# A helical minibinder against a Chloroflexota DUF86 protein

The starting design was a 79-residue helical minibinder, modelled against the helices and adjoining loops of a DUF86 domain-containing protein from Chloroflexota.

Target sequence: MTRGLYMRRSPERDRVHLLRMRDAAQYAQQFAAGREIEELNTDIQFRMALVKAVELIGESARRTSDELRSQQPQLPWKKMIGMRNVLVHNYWAIEQDEFWDAVQNHIPALITELERLIELENKRRTE

Starting design: MDEEIKEAYKSDEKEAKKMIESIMKKIEELSKDKNISPEELKKHIKHLKAQVFLFSWAKGGNDPEYEKLMEKIKKLKNR

Backbone model:
């Protein structure tokens, strides 16, 4: 049976946003690899690239459906969206210790869980 | 930092409660699963640890539940 009108809803768009979220998280991890928190203040290109990557994580999270988010309560949806809101509205006022902790300790865990969710979505598509 | 920005950083207590319940439910399911292979259990433990780190992120760190969750995962690994 074809996957006509019934399969155009949030699940297909959710998969795109999960992929974008995972990619942005991977960029953030790559940009920060081998870096120190003080470089947020001394390397403007580094700061801008990392902040943009983290902003994109929250933007992709914001675009996922309520259904996906309710089905995946182990992910900190409001935290990711909230951090994006801070970065969009007041990028220079971000709490650097909290931001750095997210990049160093929480984004790697986020990548692990996003890869699991993407694999689950891939299985659903091939079945 | 103004009040609106501080509020945007805060995690919802309801969200944190749902996260911990989800993690605890999965730990209980795995503890009852007598047929799971060591390789599959190792994969689940990796994901549970990631979920505990994400709970720490949502909660703001220094939460006593973090140590409790990690101890439960350790017991699951050593069963």
């Amino acid at each position: 049976m074809t996957r006509g009108l019934y399969m155009r809803r949030s699940p297909e768009r959710d998969r795109v946003h999960l992929l974008r979220m995972r990619d942005a998280a991977q960029y953030a991890q790559q940009f920060a690899a081998g870096r120190e928190i003080e470089e947020l203040n001394t390397d403007i290109q580094f700061r801008m690239a990392l902040v943009k990557a983290v902003e994109l994580i929250g933007e992709s999270a914001r675009r996922t459906s309520d259904e996906l988010r309710s089905q995946q309560p182990q992910l900190p949806w409001k935290k990711m969206i909230g951090m994006r809101n801070v970065l969009v509205h007041n990028y220079w006022a971000i709490e650097q210790d909290e931001f750095w902790d997210a990049v160093q300790n929480h984004i790697p865990a986020l990548i692990t869980e996003l890869e699991r969710l993407i694999e689950l979505e891939n299985k659903r598509r091939t079945e | 930092m103004d009040e609106e920005i501080k509020e945007a950083y805060k995690s919802d207590e309801k969200e944190a409660k749902k996260m911990i319940e989800s993690i605890m439910k999965k730990i209980e399911e795995l503890s009852k699963d007598k047929n799971i292979s060591p390789e599959e259990l190792k994969k689940h433990i990796k994901h549970l640890k990631a979920q505990v780190f994400l709970f720490s992120w949502a909660k703001g760190g220094n939460d006593p539940e973090y140590e409790k969750l990690m101890e439960k995962i350790k017991k699951l690994k050593n069963r």

All structures and outcomes here came from prediction, and none was measured experimentally.

On the binder's first helix, I5 and Y9 lay against target V86, and the loop residue D12 formed a salt bridge with target K78. From the second helix, E15 and M19 covered target Q74 to K78. The third helix ran along the target from H106 to R116, with W57 also reaching P76 and M80. Throughout, residues numbered 60 or below are the binder's, and those from 73 upward are the target's.

## 1. A8L/Y9H

On the first helix, A8 grazed target G82 and V86, while Y9 packed against M83, V86 and E98 and made a backbone hydrogen bond to K79. The pair was predicted to be strongly deleterious, with no reliable pose. Histidine is smaller and more polar than tyrosine and may have covered this partly hydrophobic patch poorly, although the leucine's effect could not be separated.

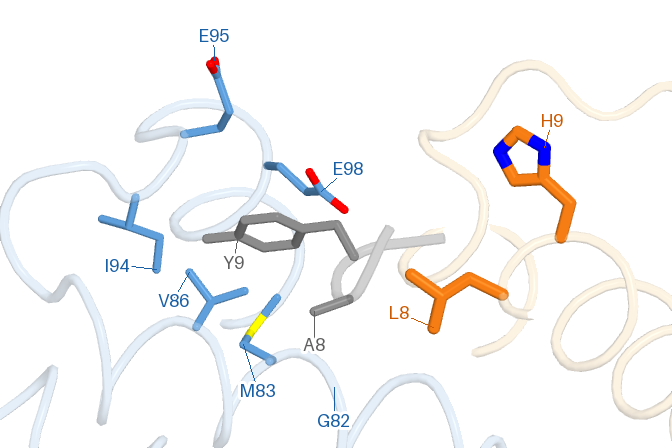
A8L/Y9H on the earlier pose near target G82, M83, V86 and E98, with old side chains gray, new ones orange and target residues blue. Here and below, any dashes link polar atoms that lie close in one sampled model; only those that persist from model to model count as bonds in the text.

## 2. E15F/L54I/A58Q

E15 hydrogen-bonded to the target backbone at W77 and K78. L54 sat against P76, A109, L110 and E113, and A58 brushed P76 and K79. This variant scored far below the starting design and could not be placed with confidence. Phenylalanine has no side-chain hydrogen-bond acceptor, and the other changes may have disturbed packing around P76.

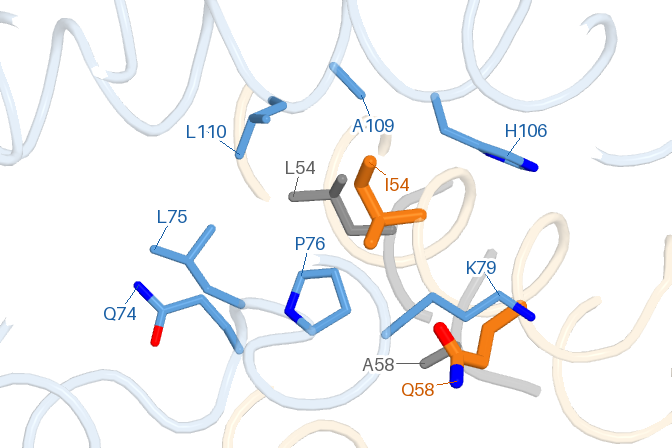
L54I/A58Q on the earlier pose near target P76, K79, A109 and L110.

## 3. K18E/H44E

K18, on the second helix, made slight contact with target P73. H44, on the third, had no consistent partner. The modelled interaction got much stronger, and this became the working design.

E44 formed a salt bridge with target R116, while E18 still only skimmed P73. Elsewhere, E15 gained a hydrogen bond to the K79 backbone, and S22 settled against P73 and Q74. The new charge pair was the most direct explanation, though neither change was tried alone.

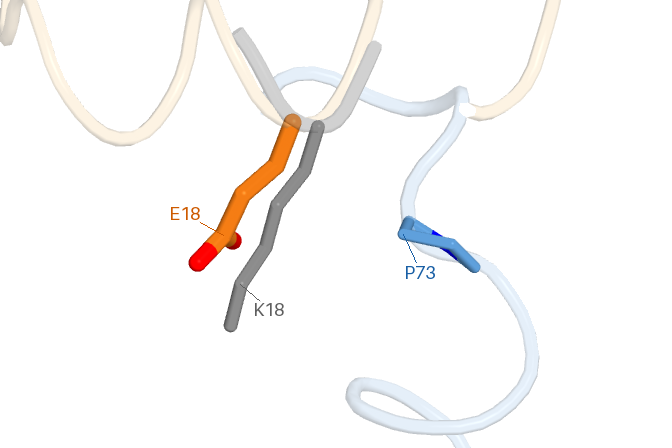
K18E beside target P73.

## 4. E18V/M19F/W57G

E18 lay at the edge of target P73, and M19 covered Q74, L75 and P76. W57 spanned P76, K79, M80, M83, A102 and H106. By the model, the variant was far less likely to bind than the working design, and no dependable pose emerged. Removing the tryptophan probably left a broad hydrophobic surface uncovered, and glycine also tends to destabilize helices.

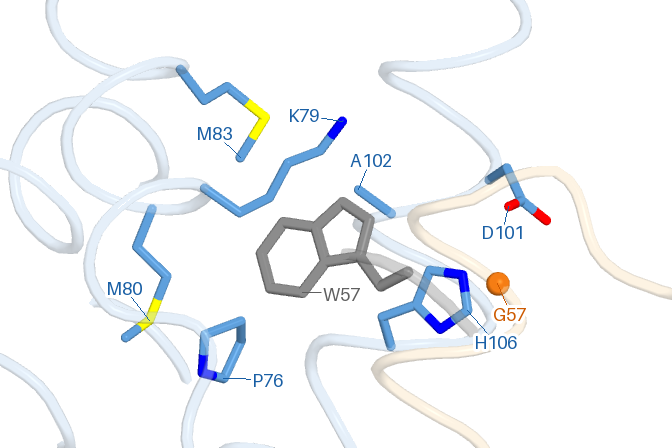
W57G on the earlier pose near target P76, M80, M83 and H106.

## 5. I5E/G60K

I5 now touched target V86, N90 and A93 only lightly, and the loop residue G60 had no regular contact. The changes were predicted to be neutral and were not kept. K60 made a salt bridge with E98, while E5 retained only a glancing contact with V86. The effects may have cancelled, or both may have been small.

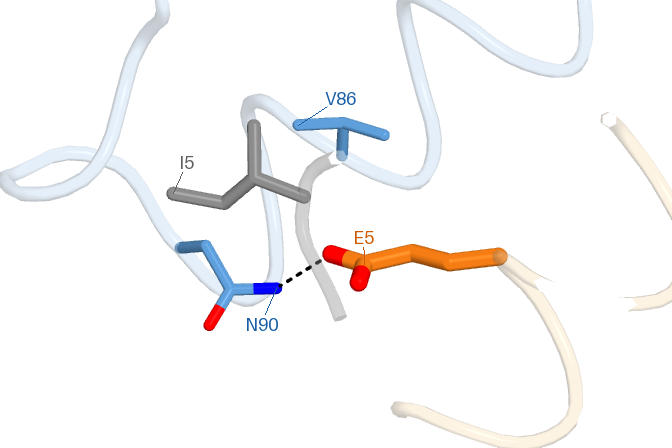
I5E near target V86 and N90, with the old binder overlaid on the new pose.

## 6. E18R/S22H/F53Q

E18 and S22 lay by target P73, with S22 also against Q74. F53 rested on A109 and made a backbone hydrogen bond to H106. The variant underperformed badly in silico, leaving its placement uncertain. Histidine may have crowded the P73–Q74 loop, but the charge reversal or the glutamine could also have been responsible.

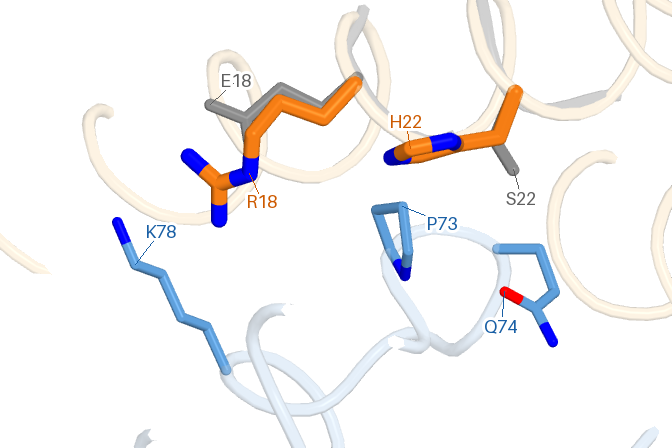
E18R/S22H on the earlier pose near target P73, Q74 and K78.

## 7. A8S/W57I

A8 barely reached target G82, whereas W57 filled the surface between P76, M80, M83 and H106. Predicted binding fell sharply, and the model found no convincing complex. Isoleucine is hydrophobic but lacks the reach and flat face of tryptophan, which suggested that shape mattered here as well.

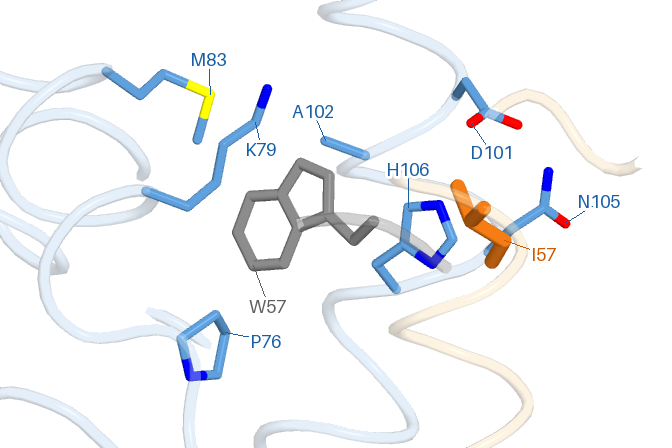
W57I on the earlier pose near target P76, K79, M83 and H106.

## 8. M1I/A50M

The N-terminal M1 rested on target A93, and A50 sat against A109, T112 and E113. This pair scored well below the working design, without a trustworthy pose. Alanine lets helices approach closely, so the longer methionine plausibly held them apart, though a cost from M1I was not excluded.

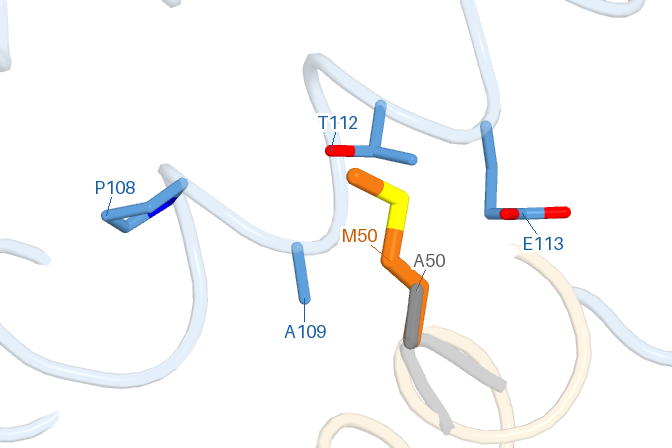
A50M on the earlier pose near target A109, T112 and E113.

## 9. L54R/S56H/W57T

On the third helix, L54 and W57 shared target P76 and extended toward L110 and M80 respectively, while S56 grazed H106. The modelled interaction became far weaker, with no settled orientation. A charge at 54 and a small polar residue at 57 probably dismantled the hydrophobic center of the interface.

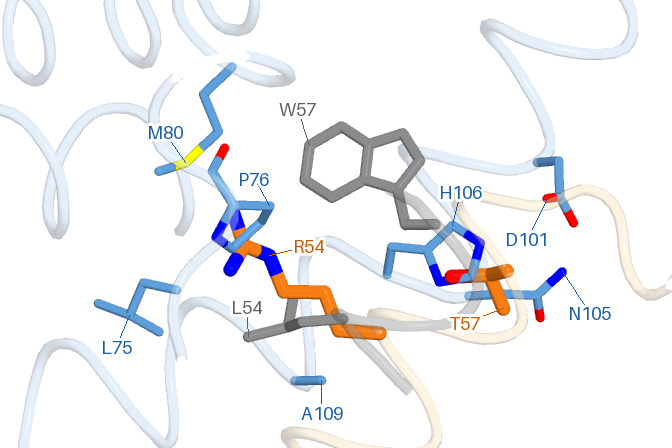
L54R/W57T on the earlier pose near target P76, M80, H106 and A109.

## 10. D12S/E44R/L54G

D12 and E44 formed salt bridges with target K78 and R116 respectively, and L54 packed between P76 and L110. The combination was predicted to be highly deleterious and gave no credible pose. It removed both acidic partners, put a positive charge near R116 and stripped away the leucine side chain, any of which could have contributed.

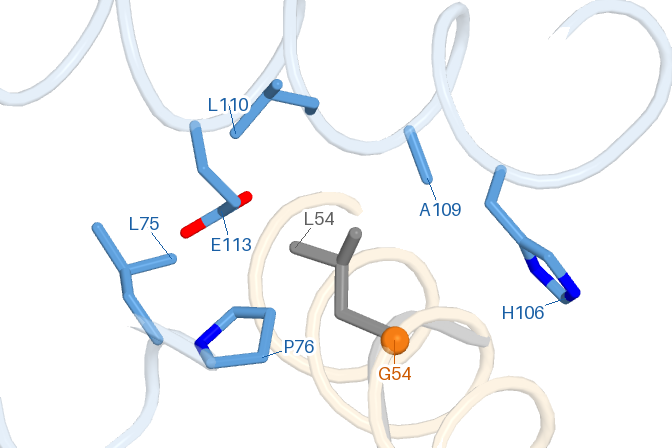
L54G on the earlier pose near target P76, A109, L110 and E113.

## 11. A50G/F53L

A50 and F53 both lay on target A109, with A50 also meeting T112 and E113. The model rated binding much less likely and did not dock the variant reliably. Glycine may have loosened the helix and lost the methyl group's close fit. The leucine's share was unclear.

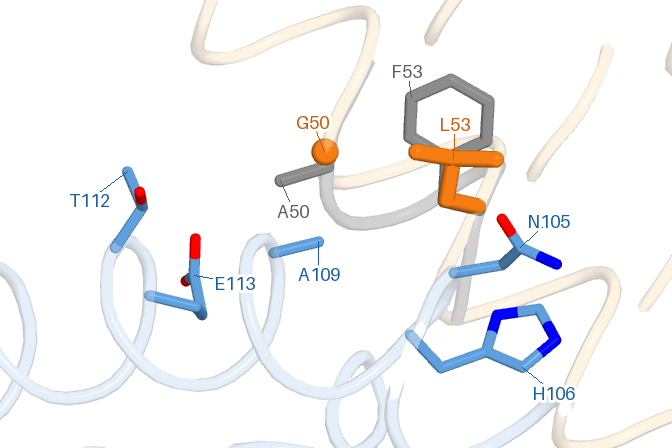
A50G/F53L near target H106, A109, T112 and E113.

## 12. E4T/Q51K

E4 had no lasting target contact, while Q51 packed against Q74 and hydrogen-bonded to E113. The variant fell far short in silico, and its pose was unresolved. Lysine might seem a natural partner for E113, but it may have missed the amide's geometry or been repelled by nearby R116. Threonine could also have weakened the first helix.

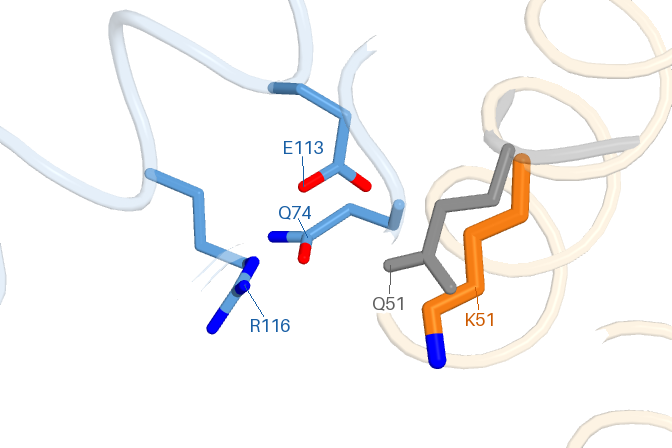
Q51K near target Q74, E113 and R116.

## 13. M1F/M19Y/H47A

M1 contacted target A93, and M19 followed Q74 to P76. H47 lay against T112, E113 and R116, hydrogen-bonding to E113. These changes scored far below the working design, with no well-defined complex. Alanine could not supply histidine's hydrogen bond, and a rigid tyrosine may have fitted the loop less well than flexible methionine.

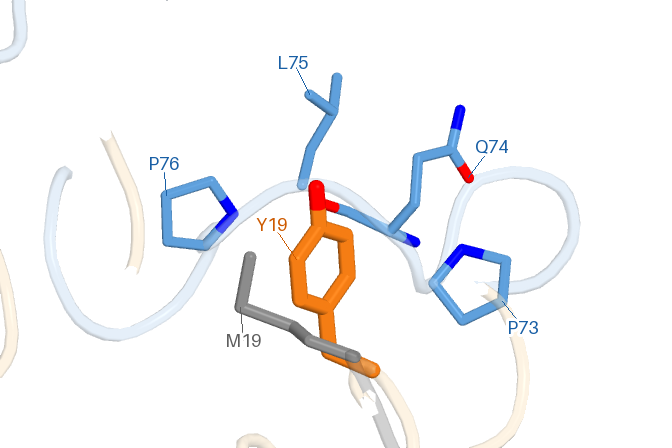
M19Y on the earlier pose near target Q74, L75 and P76.

## 14. I5T/A8I/E18D

All three old residues made only light contacts: I5 with target V86, N90 and A93, A8 with G82, and E18 with P73. The variant scored about level with the working design, which stayed in place. I8 packed on G82, while T5 and D18 skimmed V86 and P73. The room at position 8 pointed to Y9H as the likelier problem in variant 1.

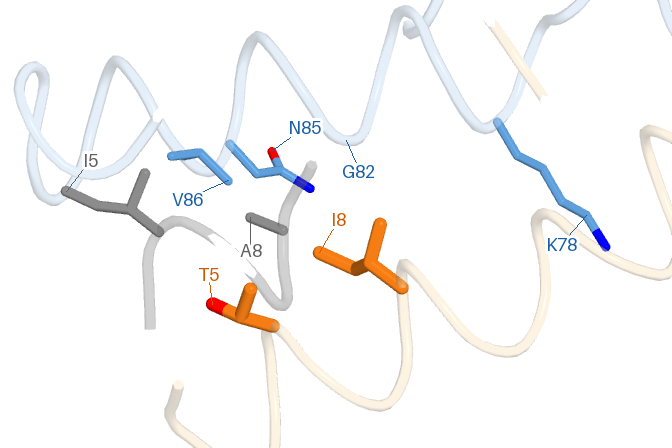
I5T/A8I near target G82, N85 and V86, with the old binder overlaid on the new pose.

## 15. M1Q/L54K

M1 lay on target A93, and L54 nestled among P76, A109, L110 and E113. The predicted interaction weakened greatly, and no pose was convincing. Despite the nearby E113, burying a lysine on this mostly nonpolar patch was probably costly, though M1Q may have added to the loss.

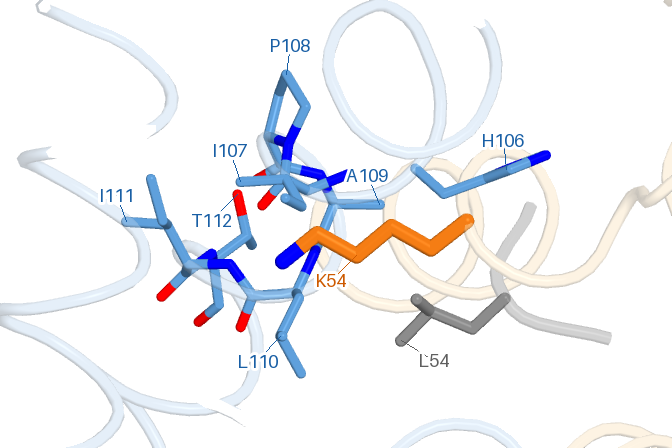
L54K on the earlier pose near target H106, A109 and L110.

## 16. M1F/E4P/E15R

M1 touched target A93, E4 had no stable partner, and E15 hydrogen-bonded to the backbone of W77, K78 and K79. The set was predicted to be severely deleterious, with no secure placement. Arginine cannot accept hydrogen bonds from backbone amides and would have faced two target lysines. Proline may also have distorted the first helix.

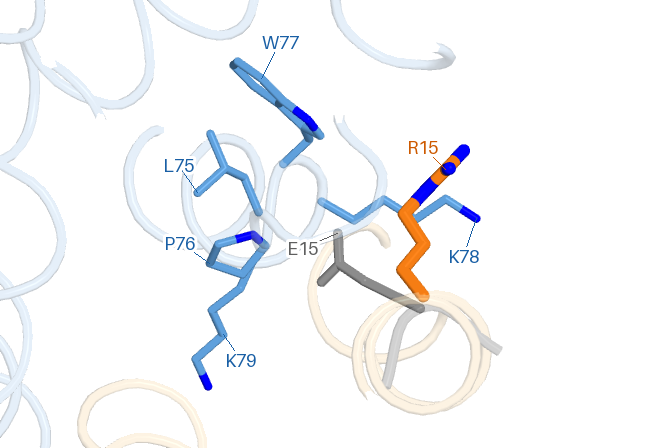
E15R on the earlier pose near target W77, K78 and K79.

## 17. A8Q/I20L/F53N

A8 grazed target G82, and I20 had no persistent target contact. F53 packed on A109 and made a backbone hydrogen bond to H106. The variant outperformed the working design in silico and replaced it.

Q8 hydrogen-bonded to target N85. N53 hydrogen-bonded to H106 and the N105 backbone while packing against H106 and A109. L20 stayed off the target, but I5 gained packing on H89, and Y9 on K79 and G82. The two new amides probably suited these polar edges, although their effects were not isolated.

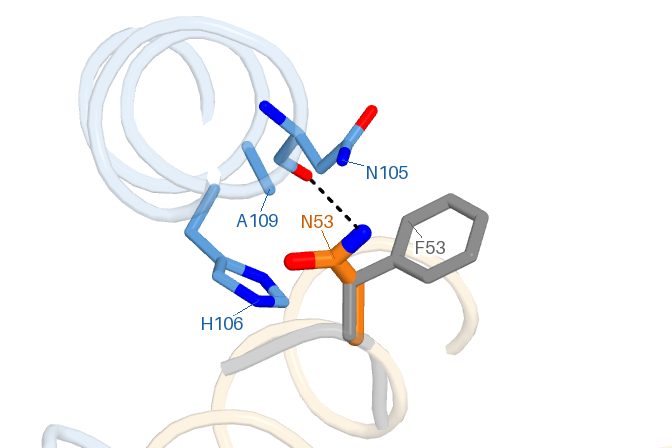
F53N near target N105, H106 and A109.

## The final design and what the target wants

Variant 17 was the best overall, carrying A8Q/K18E/I20L/H44E/F53N. It scored far above the start, with a confidently predicted interface.

Final design: MDEEIKEQYKSDEKEAKEMLESIMKKIEELSKDKNISPEELKKEIKHLKAQVNLFSWAKGGNDPEYEKLMEKIKKLKNR

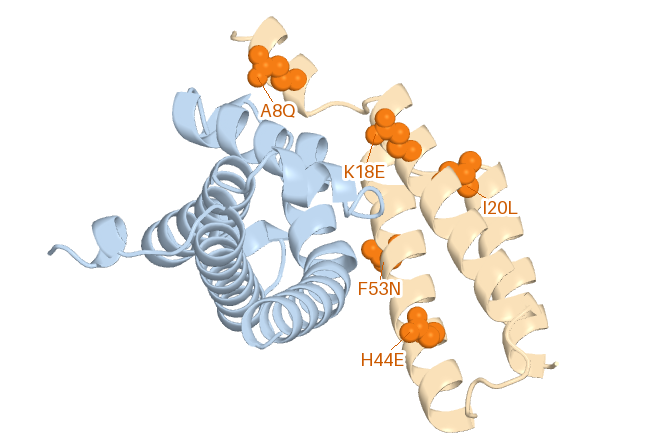
The whole final complex, with the target pale blue, the binder pale orange and side chains that differ from the start as orange spheres.

The predictions favored a hydrophobic center: W57 over target P76, M80, M83 and H106, L54 against P76 and L110, and a small A50 against A109. Y9 on M83 and V86 and M19 along Q74 to P76 extended that packing.

Around it, they favored acidic side chains at 12, 15 and 44, facing target K78, the W77–K79 backbone and R116. H47 and Q51 supplied hydrogen bonds to E113, and amides at 8 and 53 met N85 and N105/H106. Positions 5, 8 and 18 tolerated some variety. Binder K26 remained close to the like-charged R116, a possible repulsion that was never tested.

The predictions argued against shrinking W57, replacing L54, resizing A50 or putting positive charges at 15, 44 or 51. Every variant that altered M1 also fared poorly, though always alongside a change at a more central contact. Because all changes came in groups, these preferences remained inferences about individual positions.